User: A tryptophan sits in a loop at this site on the target, a pyridoxamine 5'-phosphate oxidase N-terminal domain-containing protein from the Terrabacteria group. Here are the two chains.

Target: MIDPTKPKDAHAEERLRTDQIAWIGTVRPDGRPHLVPIWFLWEGESVLFFSKEDQKIRNLTHNPRATLSLDDTKFGGDVVLMEAEAELLARPSAEVVPPAYFEKYAAGIEGLGMTPEEMTATYRQAVRLRPTRFVSW

Starting minibinder: MLTKYEQAMQIIAGFSKDMQASVIFFIGDDIGDNPEAQAKLEASLRKNAAEGKLDPDDVRRLITLLREMAEEERRAQQ

The two are predicted to dock like this:
């Protein structure tokens, strides 16, 4: 797990706080992998993201195992990867979203042409990823 | 021989990081599957061009690409 007293882990945690795009890997019921970009919030011990009820959510309903990688790897020299177990939250995104998510993505939500309320109404499924393994370098 | 995705990424490389993140999220999660989200993104792009924050020619080309990509995605899902 992340140990913030180690410089490498402190760097990885700073990237989790600030990077805007991660890629989530999920597994379809037939075993075929699925990989798509998401927005996310690092909550200190878990990742929170919001989604439509789309393929990644259908995959996670059947198999809660996921992988996540930050998008920007600096040609593979600065990488944050995790394996995680997903929890599909029962409460809708509007009831779960912390202010820090809106602080992180205010400009991105505006860029989508949405209000914060439209964003949480559109991506109504909240998901919490609980890391089971970290790899960074 | 650039794909439509590669052409779109070349256009947005000059955008702010936040605007890049919006377009990338849309392409990954909504394209071909959320016409309301596409209409909102297109309106946002046009507004930014009207405000001088984006090049109008880049926005026109990007919107054309996004519409073609959405149609291709819908056909691939049939």
């Amino acid at each position: 797990m992340i140990d913030p007293t180690k410089p490498k882990d402190a760097h990885a945690e700073e990237r989790l706080r600030t990077d805007q795009i991660a890629w989530i890997g999920t597994v379809r019921p037939d075993g075929r992998p699925h990989l798509v970009p998401i927005w996310f919030l690092w909550e200190g011990e878990s990742v929170l993201f919001f989604s439509k009820e789309d393929q990644k959510i259908r995959n996670l309903t059947h198999n809660p195992r996921a992988t996540l990688s930050l998008d920007d790897t600096k040609f593979g020299g600065d990488v944050v990867l995790m394996e995680a177990e997903a929890e599909l939250l029962a409460r809708p995104s509007a009831e779960v979203v912390p202010p820090a998510y809106f602080e992180k993505y205010a400009a991105g939500i505006e860029g989508l042409g949405m209000t914060p309320e439209e964003m949480t109404a559109t991506y109504r499924q909240a998901v919490r990823l609980r890391p089971t393994r970290f790899v960074s370098w | 021989m650039l794909t439509k995705y590669e052409q779109a990424m070349q256009i947005i490389a000059g955008f702010s990081k936040d605007m890049q993140a919006s377009v990338i999220f849309f392409i990954g999660d909504d394209i071909g599957d959320n016409p309301e989200a596409q209409a909102k993104l297109e309106a946002s792009l046009r507004k930014n061009a009207a405000e001088g924050k984006l090049d109008p020619d880049d926005v026109r080309r990007l919107i054309t690409l996004l519409r073609e990509m959405a149609e291709e995605e819908r056909r691939a899902q049939q």

How does the binder meet that tryptophan, Trp39?

Expert: Its second helix lays Ala21 and Phe25 beside it, while its third helix runs along the target's Glu110 to Met114. All structures and binding effects here are predicted by computation, with none measured in a laboratory. Substitutions are always in the binder, and each design is compared with the running best.

User: What happens with Asp29→Asn in the second helix and Asn48→Arg in the third?

Expert: The pair is predicted to be advantageous and becomes the running best. Asp29 forms a salt bridge with the target's Lys56 but lies near the like-charged Asp54. Neutral Asn29 hydrogen-bonds to Lys56 and the Pro37 backbone, and keeps the backbone bond to Lys52. Arg48 only grazes the target's Ala107, Glu110 and Gly111, where Asn48 has no steady contact. Relief of repulsion may help, though neither substitution can be credited alone.

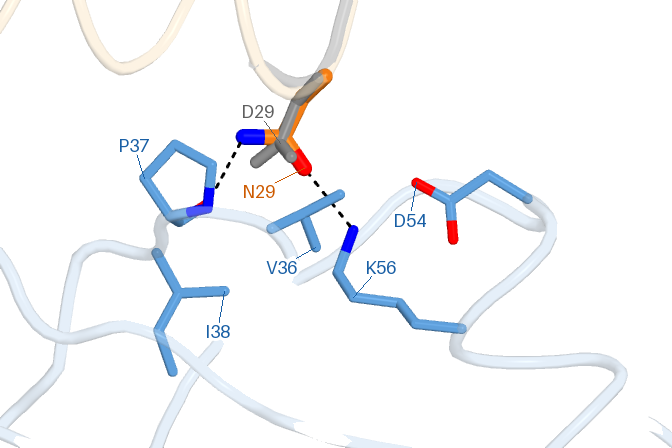
Asp29→Asn near the target's Pro37, Asp54 and Lys56, with the old side chain gray, the new one orange and target residues blue. Only one of the repeated predictions is pictured each time, with dashes for its possible hydrogen bonds; a bond that most other predictions lack is treated as absent in the text.

User: And Asp30→Tyr with Lys40→Thr?

Expert: This design is predicted to be severely damaging. In the running best, Asp30 hydrogen-bonds to and rests against the target's Tyr123, while Lys40, in the third helix, lies across Gly113 and Met114 and pairs with Glu118. The altered binder cannot be placed reliably, so there are no new contacts to explain the loss.

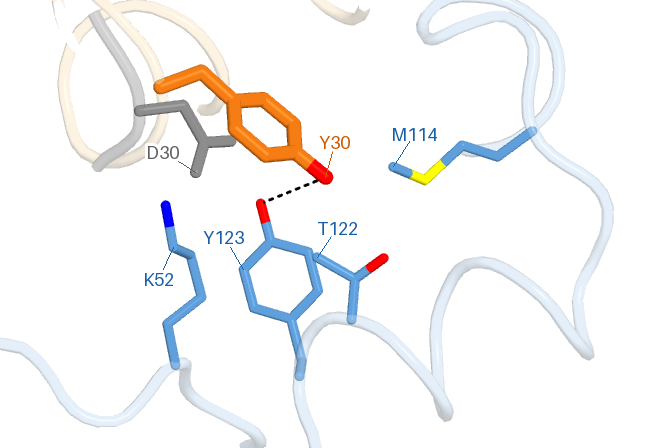
Asp30→Tyr with the target's Lys52, Met114, Thr122 and Tyr123.

User: What about Ile24→Leu, in the second helix?

Expert: It is predicted to be tolerated, without displacing the running best. Ile24 touches the target's Ile21 and Pro37, whereas leucine keeps only Ile21. Either hydrophobic shape seems adequate here.

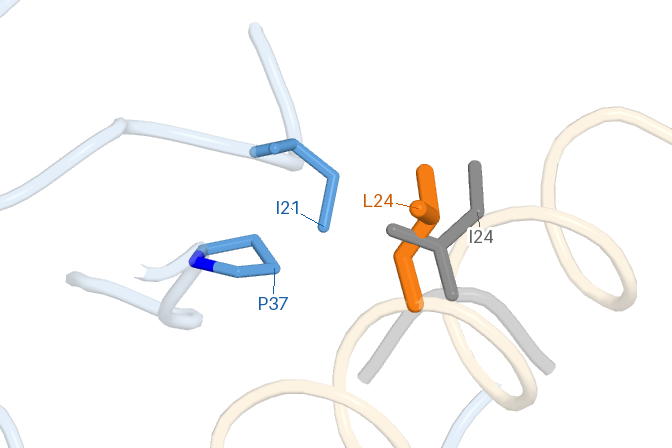
Ile24→Leu beside the target's Ile21 and Pro37.

User: How does Ser22→Phe fare alongside Arg48→Lys?

Expert: Together they are predicted to be very damaging. Ser22 hydrogen-bonds to the backbone of the target's Gly108 and nestles against Gly111 and Leu112. Phenylalanine adds contact with Trp39 but cannot make that bond. Lys48 gains a salt bridge with Glu110, yet the binder's Asp18 loses its bond to Gln20, and its Met19 leaves Gly111. The ring may push the helices apart, although the paired change leaves this uncertain.

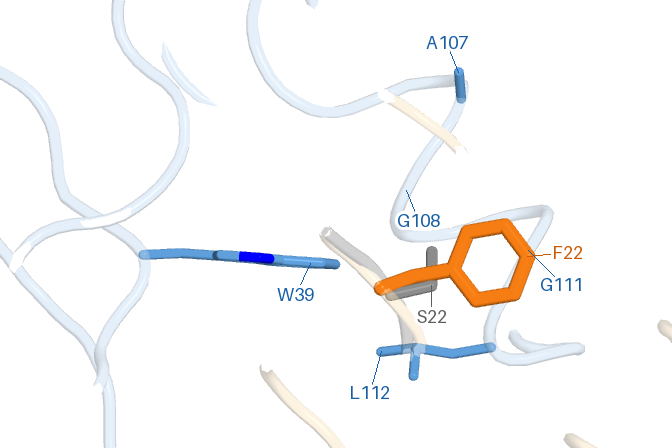
Ser22→Phe among the target's Trp39, Gly108, Gly111 and Leu112.

User: What does Lys40→Ile do by itself?

Expert: The substitution is predicted to be severely damaging, and no trustworthy complex emerges. Lysine offers a long hydrocarbon stem to the target's Gly113 and Met114 and a positive tip to Glu118. Isoleucine is shorter, branched and uncharged, so it presumably cannot do both jobs.

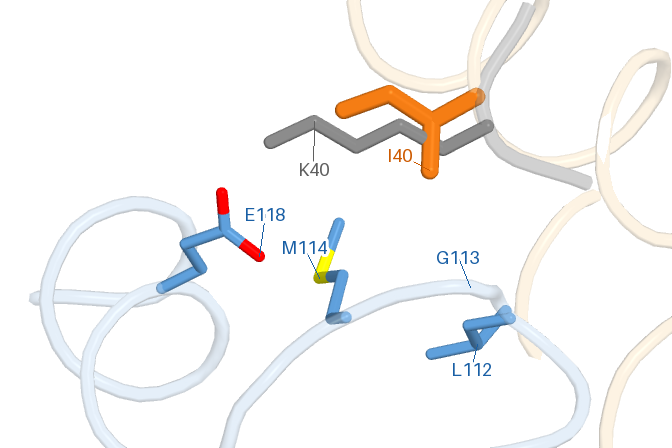
Lys40→Ile near the target's Gly113, Met114 and Glu118.

User: And Ala21→Ser?

Expert: This is predicted to be advantageous, and Ser21 joins Asn29 and Arg48 in the running best. Alanine touches the target's Gln20 and Ile21, with a backbone hydrogen bond to Trp39. Serine gives up the Ile21 contact but hydrogen-bonds to both Gln20 and Trp39. Its hydroxyl probably satisfies nearby polar groups while adding little bulk.

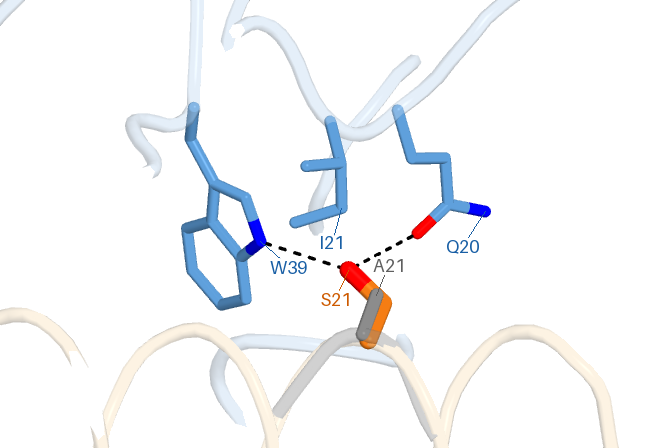
Ala21→Ser beside the target's Gln20, Ile21 and Trp39.

User: What comes of Asp30→Asn?

Expert: It is predicted to be damaging. Asparagine preserves the hydrogen bond to the target's Tyr123 but no longer packs against it. It also removes a negative charge near the target's Lys52, which may matter even though Asp30 has no steady salt bridge there in the running best.

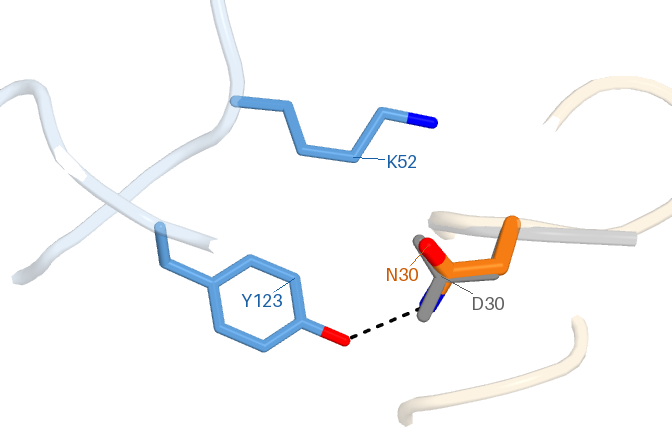
Asp30→Asn with the target's Lys52 and Tyr123.

User: How about Asp33→Arg, in the loop between the two helices?

Expert: The charge reversal is predicted to be tolerated, and the running best stands. Asp33 forms a salt bridge with the target's Lys52, which arginine merely brushes. The binder's Asp30 takes over that pairing, possibly offsetting the loss.

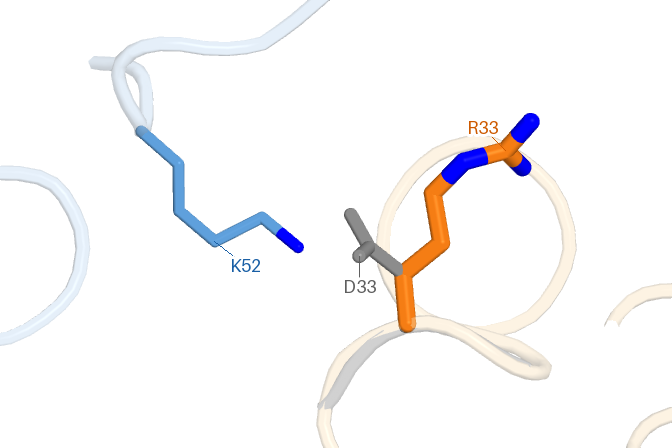
Asp33→Arg near the target's Lys52.

User: What is the effect of Phe25→Leu?

Expert: Leucine is predicted to be tolerated, with no clear gain, so Phe25 stays. The ring contacts the target's Trp39, Leu112 and Tyr123, while leucine settles against Ile38 and Trp39. The binder's Asp30 also gains packing and a salt bridge with Lys52. An aromatic ring appears dispensable when another sizeable hydrophobic group covers the tryptophan.

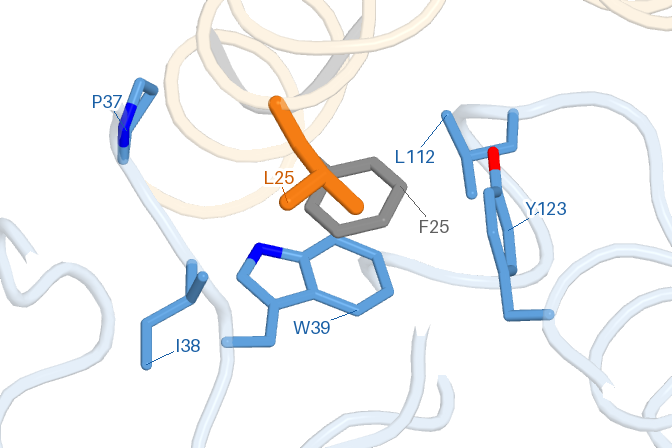
Phe25→Leu among the target's Ile38, Trp39, Leu112 and Tyr123.

User: And Gly28→Arg together with Lys40→Ile?

Expert: The combination is predicted to be severely damaging. Gly28, in the second helix, only skims the target's Val36 and Pro37, and Lys40 supplies the link to Glu118. The new binder has no dependable placement. Since Lys40→Ile does comparable harm alone, this says little about arginine at position 28.

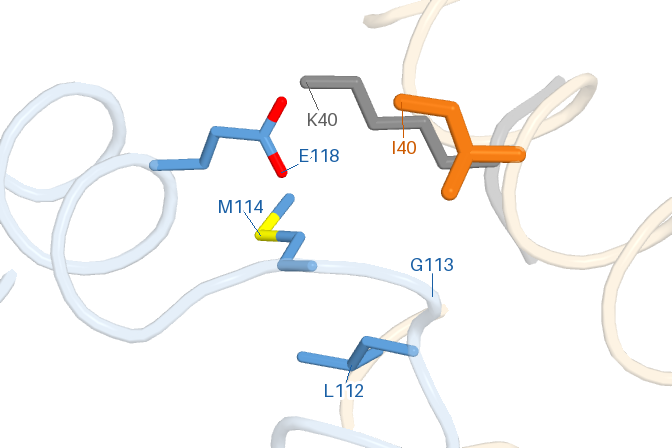
Lys40→Ile with the target's Leu112, Gly113, Met114 and Glu118.

User: What about Asp18→Tyr, in the second helix?

Expert: Tyrosine here is predicted to be damaging. Asp18 hydrogen-bonds to the target's Gln20 and touches Ala107. The ring touches both without making the bond, and the binder's Ser21 loses its own bond to Gln20. That glutamine seems better served by short polar partners than by a broad surface.

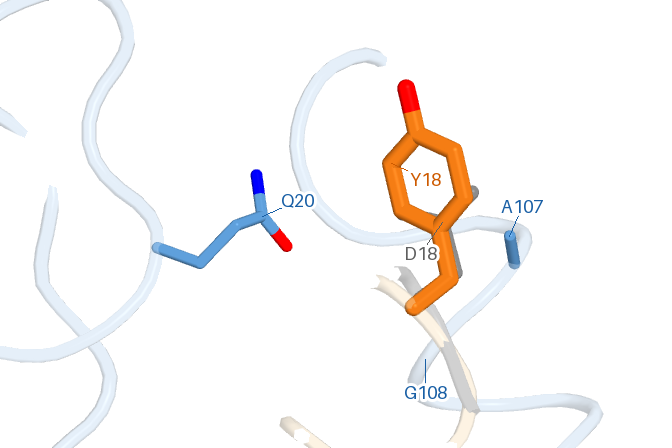
Asp18→Tyr beside the target's Gln20, Ala107 and Gly108.

User: How does Ser22→Leu turn out?

Expert: It is predicted to be very damaging. Like phenylalanine, leucine reaches the target's Trp39 but forfeits the hydrogen bond to Gly108. The binder's Met19 again leaves Gly111, and its Leu41 loses a backbone-to-backbone bond with Leu112. New contacts from the binder's Ser21 to Ile21 and Asp30 to Lys52 do not compensate. Glycines let a partner helix come very close, so bulk here probably acts as a wedge.

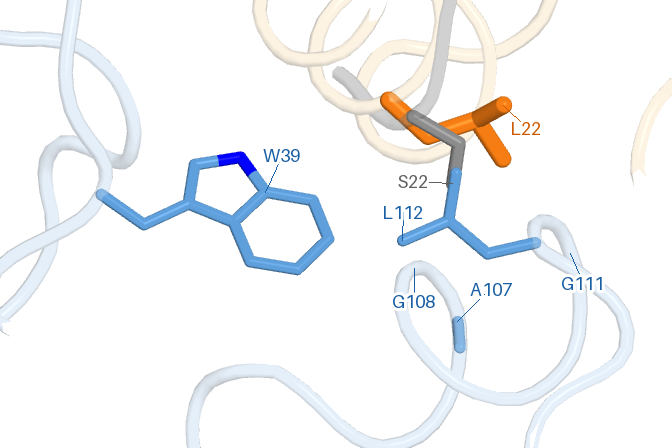
Ser22→Leu among the target's Trp39, Gly108, Gly111 and Leu112.

User: And Ser21→Leu?

Expert: This design is predicted to be strongly damaging. Leucine spreads over the target's Gln20, Ile21, Trp39 and Tyr105, but serine's hydrogen bonds vanish, as does the bond from the binder's Asp18 to Gln20. With alanine workable and serine better, the position appears to suit something small and preferably polar.

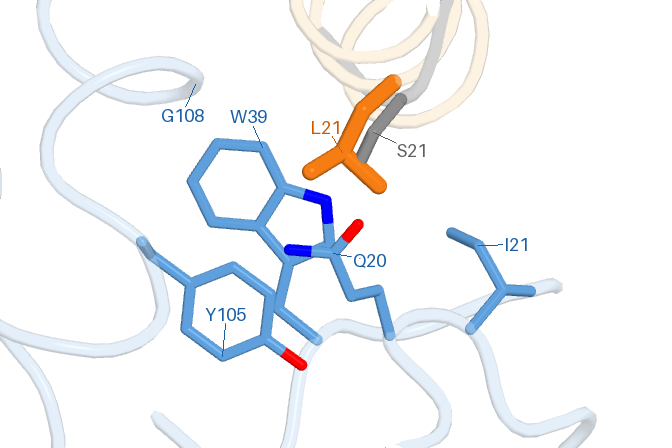
Ser21→Leu with the target's Gln20, Ile21, Trp39 and Tyr105.

User: What does Asn34→Gly do in the loop?

Expert: Glycine is predicted to be tolerated and is not carried forward. Asn34 lightly touches the target's Lys52 and Thr122, and glycine just grazes Lys52. The binder rearranges around that lysine: the salt bridge passes from Asp33 to Asp30, and the backbone hydrogen bond from Asn29 to Asp33. These exchanges may roughly cancel.

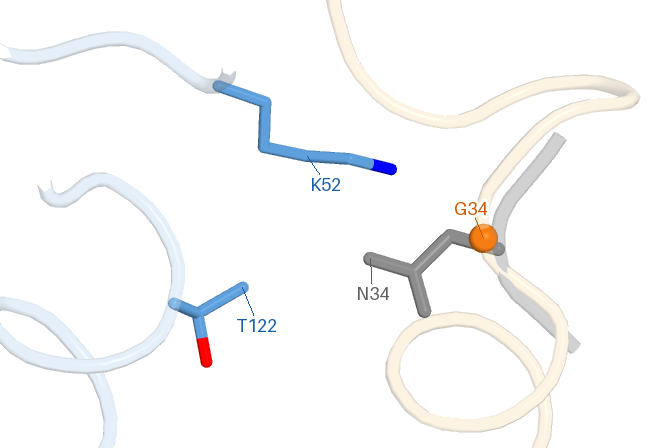
Asn34→Gly near the target's Lys52 and Thr122.

User: What if Phe25→Leu comes with Asn29→Arg?

Expert: The pair is predicted to be damaging. Leu25 again trades the target's Leu112 and Tyr123 for Ile38, staying on Trp39. Arg29 keeps the backbone bond to Lys52 and leans on Tyr123, but loses asparagine's bonds to Pro37 and Lys56. Because Leu25 alone changes little, arginine is the likelier cause, perhaps also by bringing positive charge near the target's lysines.

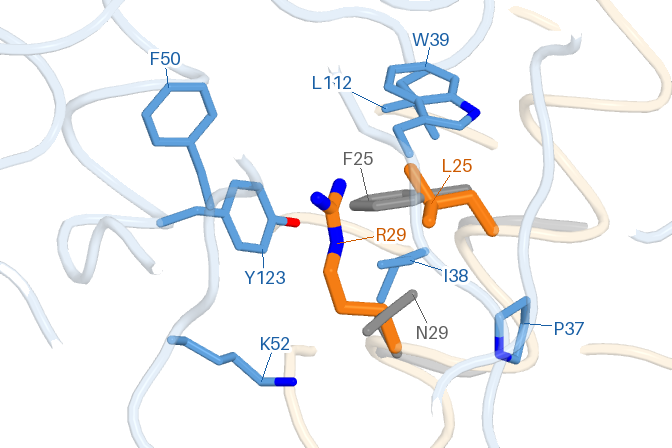
Asn29→Arg and Phe25→Leu amid the target's Pro37, Trp39, Lys52 and Tyr123.

User: And Phe25→Val with Lys40→Ile?

Expert: These are predicted to be very damaging together. Valine contacts the target's Ile38 and Trp39, leaving Leu112 and Tyr123. Ile40 retains Gly113 but loses Met114 and the Glu118 salt bridge. The binder's Leu41 drops its backbone bond to Leu112 and its Asp30 stops packing against Tyr123, although Asp30 and Asn34 gain contacts with Lys52. Losing Lys40 could account for the result, leaving valine's share unknown.

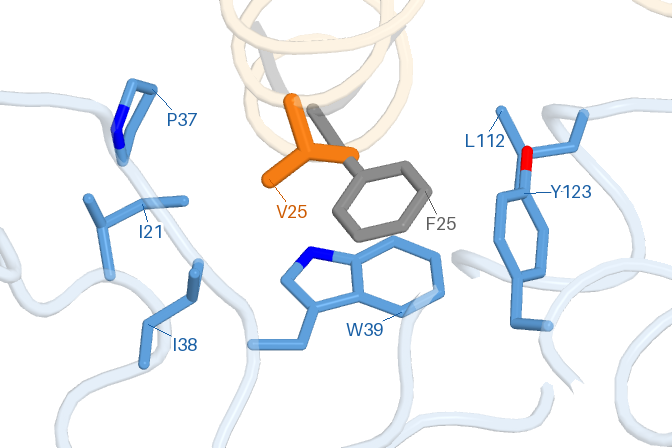
Phe25→Val among the target's Ile38, Trp39, Leu112 and Tyr123.

User: How about Asp18→Glu with Asn29→Trp?

Expert: This combination is predicted to be strongly damaging. Glu18 still touches the target's Ala107, but neither it nor the binder's Ser21 bonds to Gln20. Trp29 keeps the bonds to Pro37 and Lys52 and contacts Ile38, Phe50, Ser51, Lys56 and Tyr123, while losing the hydrogen bond to Lys56. The binder's Asp30 gains a salt bridge with Lys52. The lost polar bonds may outweigh the added surface, but the substitutions cannot be separated.

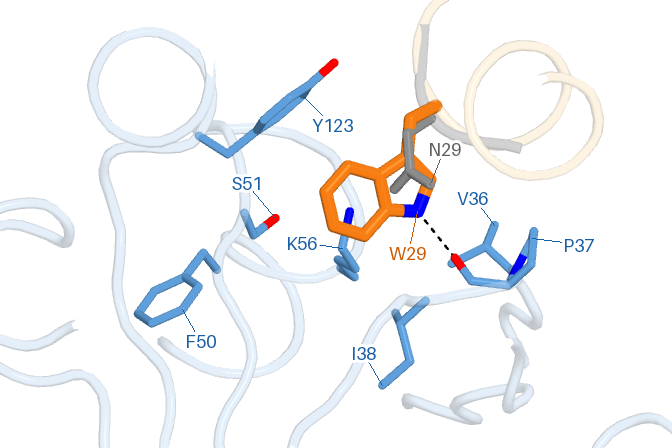
Asn29→Trp with the target's Pro37, Ile38, Phe50, Lys56 and Tyr123.

User: Which design comes out best overall?

Expert: The one carrying Ala21→Ser, Asp29→Asn and Asn48→Arg. It is predicted to be highly advantageous relative to the start, with a confidently modelled interface.

Final sequence: MLTKYEQAMQIIAGFSKDMQSSVIFFIGNDIGDNPEAQAKLEASLRKRAAEGKLDPDDVRRLITLLREMAEEERRAQQ

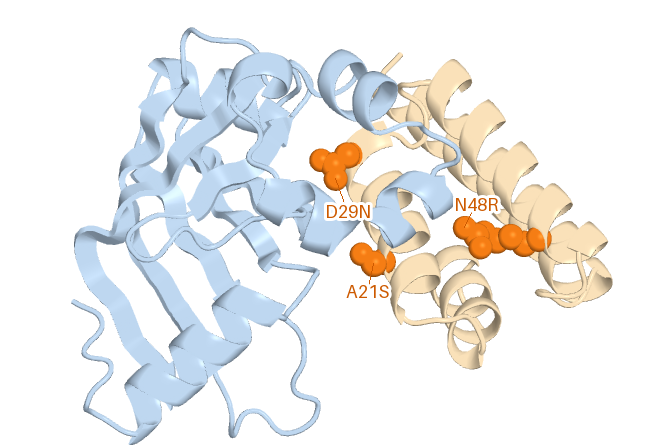
The whole final complex, with the target pale blue, the binder pale orange and side chains that differ from the start as orange spheres.

User: So what does this target want from a binder?

Expert: The predictions favor small polar side chains along the second helix: Asp18 and Ser21 bonding to the target's Gln20, Ser21 also to Trp39, and Ser22 to the Gly108 backbone. Beside them they favor hydrophobic residues, isoleucine or leucine at 24 and phenylalanine or leucine at 25, against the target's Ile21 and Trp39 respectively.

Further along, they favor Asn29, modelled with Arg48, bonding to the target's Pro37 and Lys56, and Asp30 against Tyr123. In the third helix, Lys40 appears essential for spanning the target's Met114 and reaching Glu118, while the binder's Leu41 and Ser44 bond to the backbone of Glu110 to Leu112. Loop positions 33 and 34 look more forgiving.

The predictions argue against bulk at 18, 21 and 22, removing the charge at 30, replacing Lys40 with a short uncharged residue and, less certainly, large side chains at 29. Here, extra contact surface is expected to be a poor trade for well-placed hydrogen bonds.